# Tuning a nanobody against an NTF2 fold protein

The starting design was a 119-residue nanobody that could not be placed reliably on its target, a bacterial NTF2 fold domain-containing protein. All structures and effects described here are computed predictions, untested by experiment.

Target sequence: MSYIAKITESIHYEVYKEYEAVLLKIKSSERIVIIGDFYGDVEKVIISPKEEYCIMAGCGVIVYYLKEPFAPYDYKKKTGQWKEWYRTGDIWIESVMLDRNNHLVVKMENGNISKIKLI

Starting nanobody: QVQLVESGGGLVQPGGSLRLSCAASGFTISGAFMYWVRQAPGKGPEWLSHMSIYEDKTKYTDSVKGRFTISRDNAKNTLYLQMNSLKPDDTAVYYCVALLVGYTLRYYWGQGTQVTVSS

In silico complex, binder last:
């Protein structure tokens, strides 16, 4: 059995998991871009309702913004294409919830709760 | 033009060892998900092992775990499968497979190398 599996889909995008990596397919061009890479499995993936960004949670949080140039994710780089939190140490995300104001509520395994403005 | 060329197959006695090589051209293996897949006569393909793009993360199917090791040499653009404690059930054609990220979600397959485990 192959290692790649579709996680979620929206009108213009498909999101796949290959082991610990997260891949985005842009349906209109068939273009495939790596948008995340985790230590361990990604646990939750949410495409925002307006397709402005994709939230990935597991060991830490990555938010990938769904806009050109769709730069490939690289944990060694800092760009405006993505933002990430809680990526140092073994901080495991228990749950995430996107509220109506583009805030991400992050509940960590240790009980801590954070609220992050995404746009 | 993407090309994968396997070598190192042959006849080996049960309990023996064999090392397969896969020379890649037309892409850089450190930028792709790499796999070993085998197909025994009359059976479907079995995806044995994979190697992730960034963190040298590997995974194995249960039938080979502990006996087979996937590795790569980025300088030689070559993938390896070290096979130890070989059993007659390991007899198959072994394929090197790549998943290239970029334009389409496409698996590229080598031509395969025959491994025969027999007394």
């Amino acid at each position: 059995m192959s290692y790649i599996a579709k996680i979620t889909e929206s009108i213009h995008y498909e999101v796949y998991k290959e082991y610990e990596a997260v891949l985005l397919k842009i349906k209109s061009s068939e273009r495939i871009v790596i948008i995340g890479d985790f230590y361990g499995d990604v646990e939750k993936v949410i495409i925002s309702p307006k397709e402005e960004y994709c939230i990935m949670a597991g060991c830490g949080v990555i938010v990938y913004y769904l806009k050109e140039p769709f730069a490939p994710y690289d944990y060694k780089k800092k760009t405006g294409q993505w933002k990430e939190w809680y990526r140092t140490g073994d901080i495991w995300i228990e749950s995430v919830m996107l509220d109506r104001n583009n805030h991400l509520v992050v509940k960590m395994e240790n009980g801590n709760i954070s609220k992050i403005k995404l746009i | 033009q993407v090309q994968l060329v396997e070598s190192g197959g042959g006849l080996v006695q049960p309990g023996g060892s064999l090392r397969l090589s896969c020379a890649a051209s037309g892409f850089t293996i450190s930028g792709a998900f790499m796999y070993w897949v085998r197909q025994a006569p009359g059976k479907g393909p079995e995806w044995l092992s994979h190697m992730s793009i960034y963190e040298d993360k590997t995974k194995y199917t249960d039938s080979v775990k502990g006996r087979f090791t996937i590795s790569r040499d980025n300088a030689k653009n070559t993938l390896y499968l070290q096979m130890n404690s070989l059993k007659p059930d390991d007899t198959a054609v072994y394929y090197c497979v790549a998943l290239l990220v970029g334009y389409t979600l496409r698996y590229y397959w080598g031509q395969g190398t025959q491994v025969t485990v027999s007394s």

Numbering runs sequentially along each chain, without an antibody scheme. Mutations are always in the binder, and each variant was built on the baseline, the best design up to that point.

## The binding loops

F33L/G102I/Y103L replaced aromatic rings in CDR1 and CDR3 with leucine and gave a CDR3 glycine a branched side chain. With the starting pose uncertain, the original residues had no assignable partners. In predicted binding, the advantage went to the baseline. The variant also lacked a reliable pose, so contacts could not explain why.

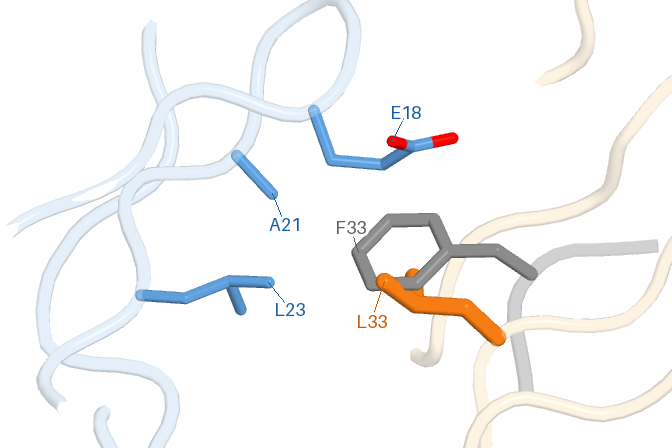
F33L near target E18, A21 and L23, with the old side chain gray, the new one orange and target residues blue. Throughout, dashed lines are the polar contacts of just the one model drawn; the text counts only contacts that most of the models share.

L99Q/V101H/Y103K made CDR3 more polar and was expected to lower affinity. Lost hydrophobic surface may have mattered, but neither design had a dependable placement to check this against.

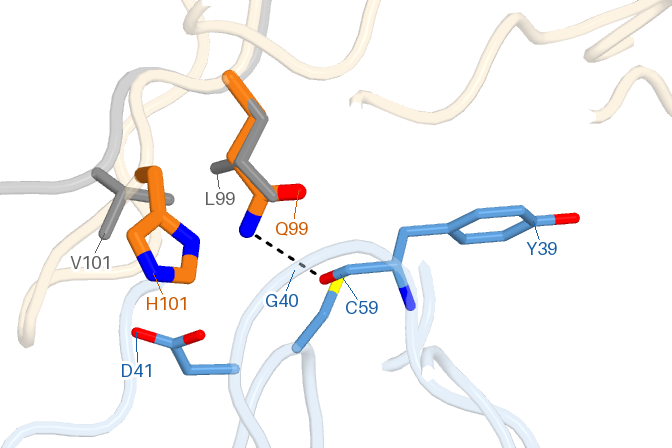
V101H and L99Q near target Y39, G40, D41 and C59, with the old binder overlaid on the new pose.

Y35N/S52M/K59P shortened a CDR1 tyrosine and, in CDR2, enlarged a serine and replaced a lysine with proline. The modelled effect was to reduce binding. The pose stayed unresolved, and no mutation could be singled out.

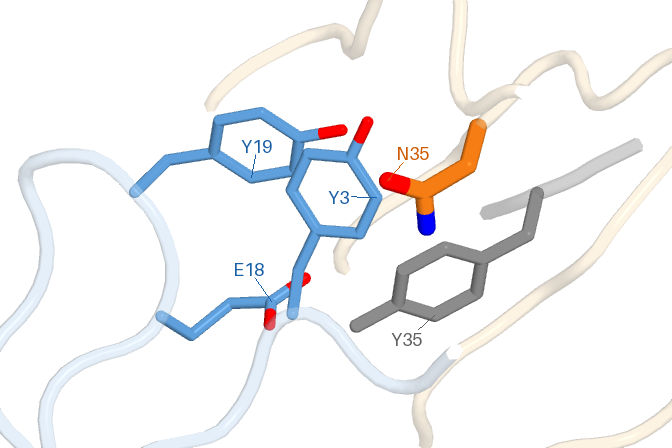
Y35N beside target Y3, E18 and Y19.

T58D/L99F/V101A added negative charge to CDR2 and redistributed hydrophobic bulk in CDR3. The binding prediction favored the baseline, again without interpretable contacts.

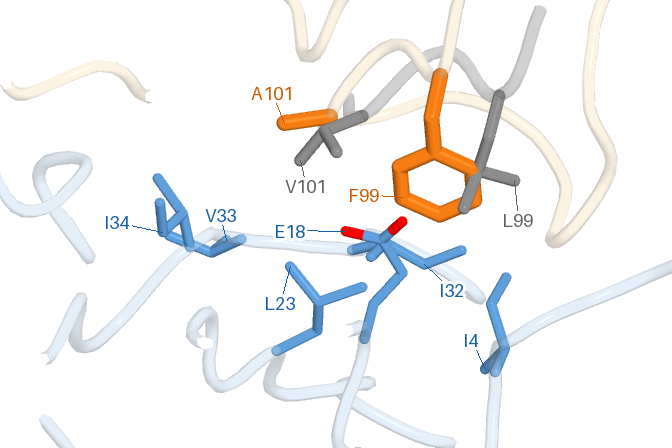
L99F and V101A among target I4, E18, L23, I32, V33 and I34.

F33Y/Y35F/H50F kept rings at these CDR1 and CDR2 positions but changed their hydrogen-bonding groups. It was expected to weaken binding. Those groups may have mattered, though no trustworthy pose emerged.

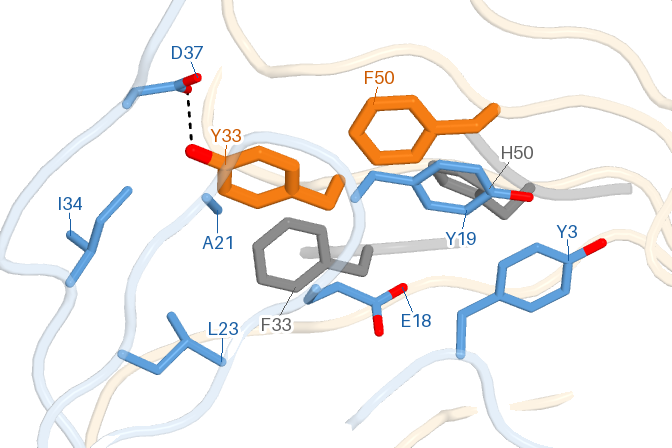
F33Y and H50F near target E18, Y19, A21 and L23.

L105V shortened a CDR3 side chain whose partners were unknown. Its computed effect was to reduce binding. The placement remained uncertain, so blaming valine's shorter reach would be conjecture.

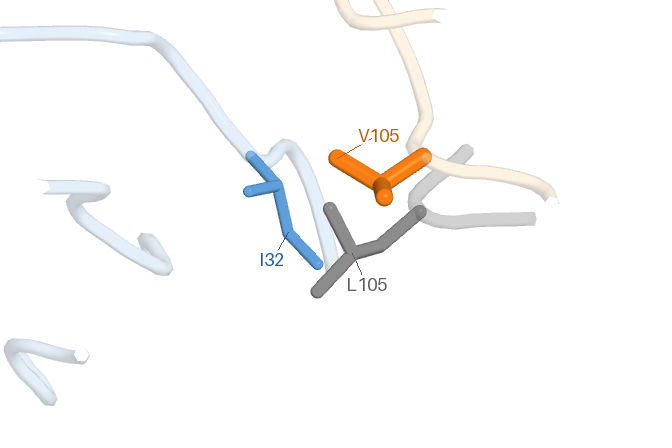
L105V near target I32, with the old binder overlaid on the new pose.

T104P put proline in place of a CDR3 threonine, likewise without known partners. In predicted binding, the variant had a large advantage, and it became the baseline. The nanobody now adopted a well-defined pose. P104 only grazed target E30 and R31, while nearby binder G102 hydrogen-bonded through its backbone to target R31 and I32. Proline restricts backbone rotation, so it probably helped by shaping CDR3 to pair with that strand.

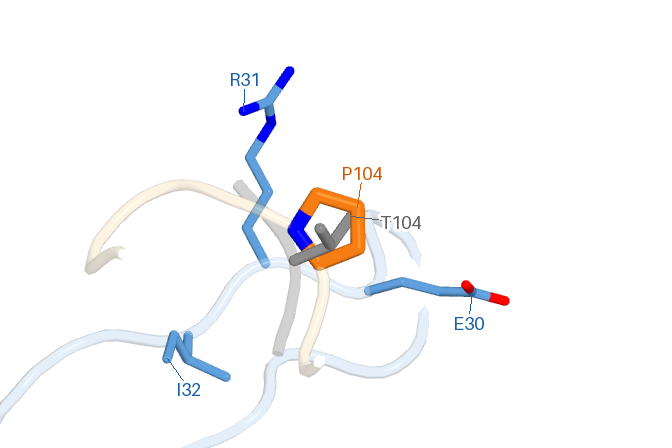
T104P beside target E30, R31 and I32.

## CDR2 and the target's acidic and aromatic surface

H50T/G102W/P104N altered the strand-pairing glycine, the new proline and CDR2's H50, which hydrogen-bonded to target E18 and rested against E18 and Y19. The mutations were expected to lower affinity sharply. The defined pose disappeared. Losing proline's constraint or crowding the strand with tryptophan could have been responsible, as could shortening H50.

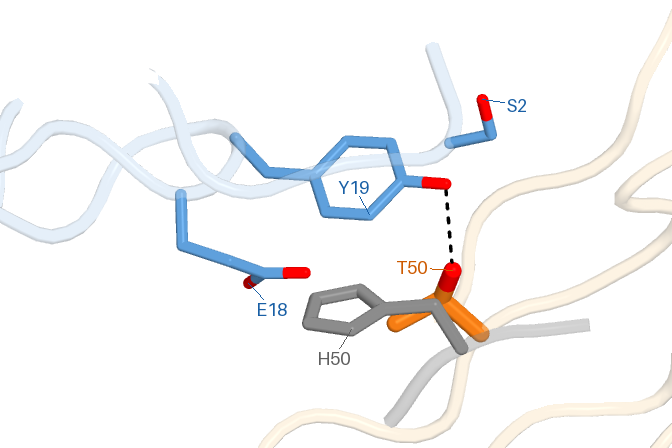
H50T near target S2, E18 and Y19.

Y54I replaced a CDR2 tyrosine that lay against target I34. The predicted effect was to reduce binding. Isoleucine touched target I34 and D37, but binder K57 lost its hydrogen bond to the backbone of target F38. The ring may therefore have helped position the surrounding loop.

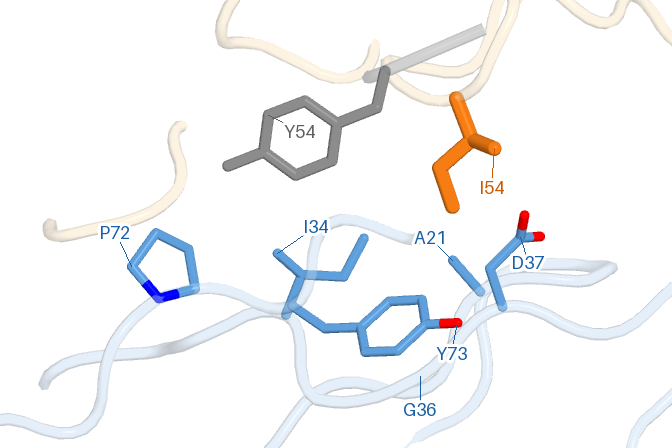
Y54I near target I34, D37, P72 and Y73.

H50M, on its own, replaced the histidine that met target E18 and Y19. Modelled binding favored the baseline. Methionine retained the Y19 contact but lost E18, a plausible cost of removing a side-chain hydrogen-bond donor beside a carboxylate. Binder L99 also lost touch with target I4, and binder G102 lost its bond to target R31.

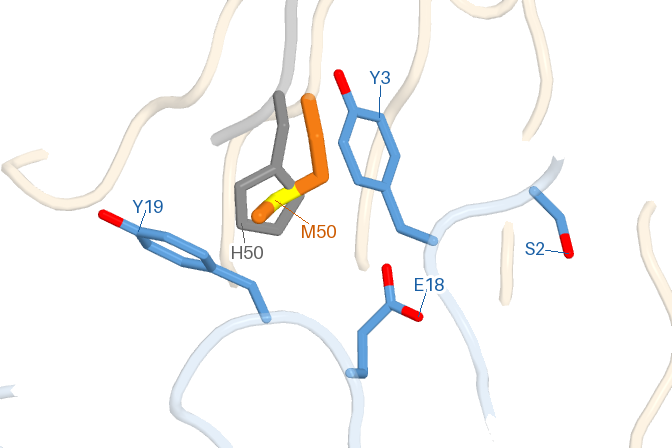
H50M beside target S2, Y3, E18 and Y19.

E55H exchanged a CDR2 glutamate that leaned on target Y75 for histidine. It was expected to lower affinity greatly, and no reliable pose remained. The Y75 contact hardly explains so large an effect; glutamate's charge or influence on loop shape may have mattered.

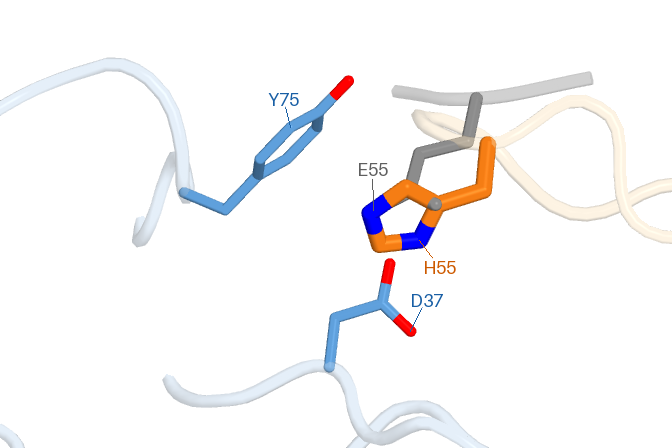
E55H near target D37 and Y75.

## Contacts around target E18 and I32

G31N/H50M/L100P combined the H50 replacement at target E18 and Y19 with mutations of CDR1's G31, which had no persistent target contact, and CDR3's L100, which brushed target I32. The predicted effect was to improve binding, and all three were carried forward.

N31 still had no steady partner, P100 still only brushed I32, and M50 touched Y19 but not E18. The gains appeared elsewhere: binder Y54 hydrogen-bonded to the backbone of target Y73, while binder V101 and L105 reached target V33 and I4, respectively. Binder W47 and L99 lost their respective contacts with target S2 and I4, and binder K59 lost a salt bridge to target E20. Since H50M alone had been unfavorable, the benefit probably depended on one or both companions, perhaps through P100 reshaping CDR3.

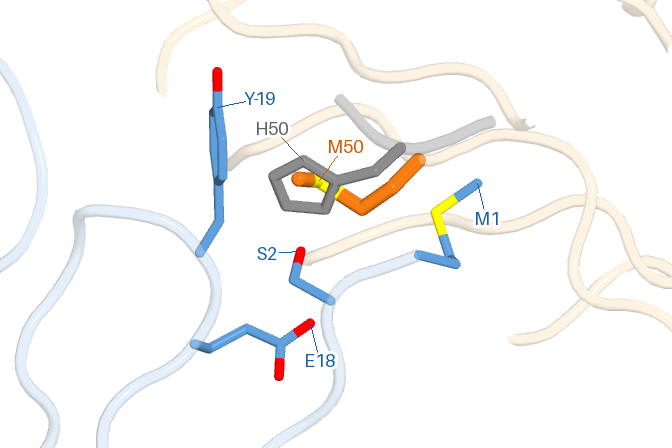
H50M among target M1, S2, E18 and Y19.

F33L/P104L replaced the phenylalanine nestled against target E18, A21 and L23, and the proline skimming target E30 and R31. Predicted binding favored the baseline by a wide margin. The variant could not be placed reliably, consistent with a loss of ring packing, loop rigidity or both.

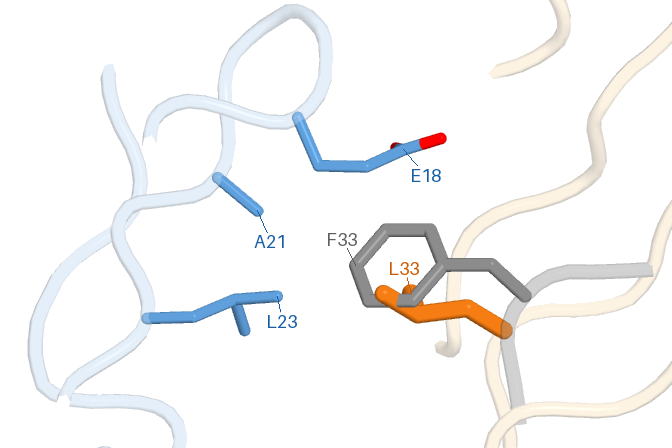
F33L facing target E18, A21 and L23.

M50H/Y54K/G102D changed both CDR2 and CDR3. M50 had touched target Y19, Y54 had lain against target I34, D37 and Y75 while bonding to Y73, and G102 had made backbone hydrogen bonds to target R31 and I32. The variant was expected to lower affinity.

H50 met Y19 without recovering its E18 bond. K54 traded the tyrosine's contacts for a salt bridge to target D74. The binder also regained the K59 bridge to target E20 and the L99 contact with target I4, while V101 replaced L99 against target I32. However, D102 merely grazed I32, and binder Y103 lost its backbone pairing with that residue. The added salt bridges apparently could not repay the lost strand pairing and aromatic contacts.

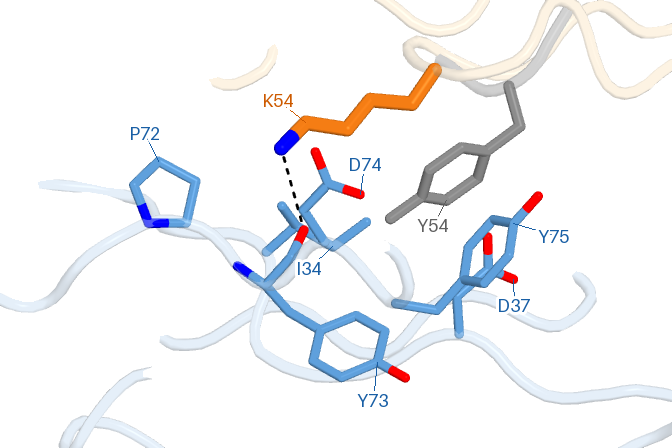
Y54K near target I34, D37, Y73, D74 and Y75.

F33L/L99H removed the ring facing target E18, A21 and L23, along with a leucine touching target E18 and I32. The computed effect was to reduce binding severely, and the pose became uncertain. Shrinking one side chain and making the other polar may have undermined a shared hydrophobic patch.

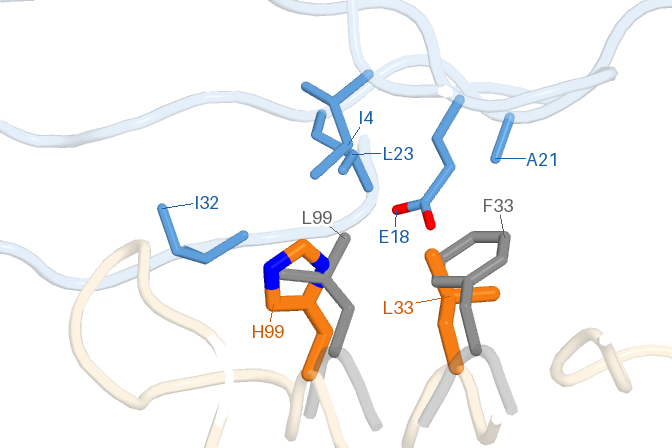
F33L and L99H among target I4, E18, A21, L23 and I32.

## The target's N-terminal segment

S52G/Y107F trimmed a CDR2 serine with no lasting target contact and removed the hydroxyl from CDR3's Y107, which touched target I4 and hydrogen-bonded to its backbone. In predicted binding, the advantage went to the variant, and both mutations were kept.

G52 had no steady partner, and F107 stayed against I4 without the hydrogen bond. Binder L105 exchanged target I4 for K25, and binder Y54 lost its contact with target I34 and its bond to Y73. These contacts do not readily explain the gain. Glycine may have relaxed CDR2, or phenylalanine may have been easier to bury.

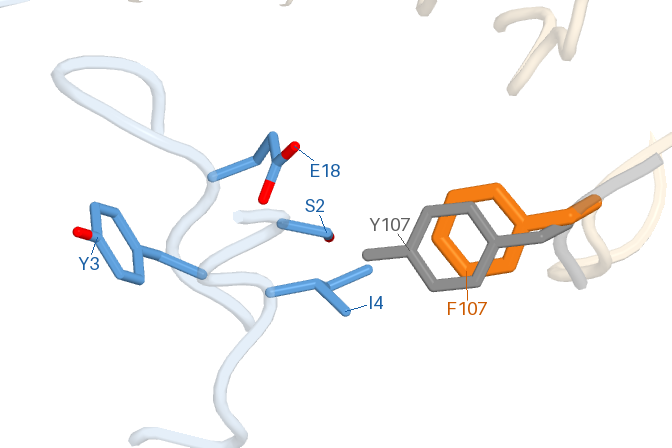
Y107F beside target S2, Y3, I4 and E18.

## The interface as a whole

The best design carried G31N/H50M/S52G/L100P/T104P/Y107F. It had a confidently modelled interface and was predicted to bind far better than the start.

Final nanobody: QVQLVESGGGLVQPGGSLRLSCAASGFTISNAFMYWVRQAPGKGPEWLSMMGIYEDKTKYTDSVKGRFTISRDNAKNTLYLQMNSLKPDDTAVYYCVALPVGYPLRFYWGQGTQVTVSS

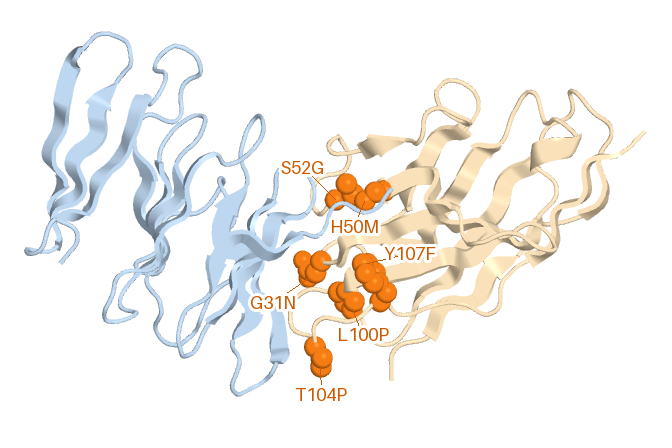
The final complex, with the target pale blue, the binder pale orange and side chains that differ from the start as orange spheres.

The predictions favor a CDR3 that pairs backbone to backbone with the target strand, binder G102 and Y103 with target I32, and binder L105 with target E30. Proline at 104 gave the clearest benefit despite scarcely touching the target. Hydrophobic side chains accompany this pairing: binder L99 on target I32, V101 on V33, L105 against Y16, K25 and I32, and F107 on I4.

Elsewhere, the favored binder sets aromatic F33 against target E18, A21 and L23, hydrogen-bonding Y35 against E18, and aromatic Y54 against D37 and Y75. Its positively charged K57 bridges target E20 and D37 and bonds to the F38 backbone. The large side chains of binder W47, M50 and K59 together cover the target's N-terminus and Y19.

As single mutations, the predictions argue against E55H most strongly, and also Y54I, L105V and unaccompanied H50M. They further disfavor replacing F33 or P104, adding a side chain at G102, or making L99 polar, although those changes were tested only in combinations.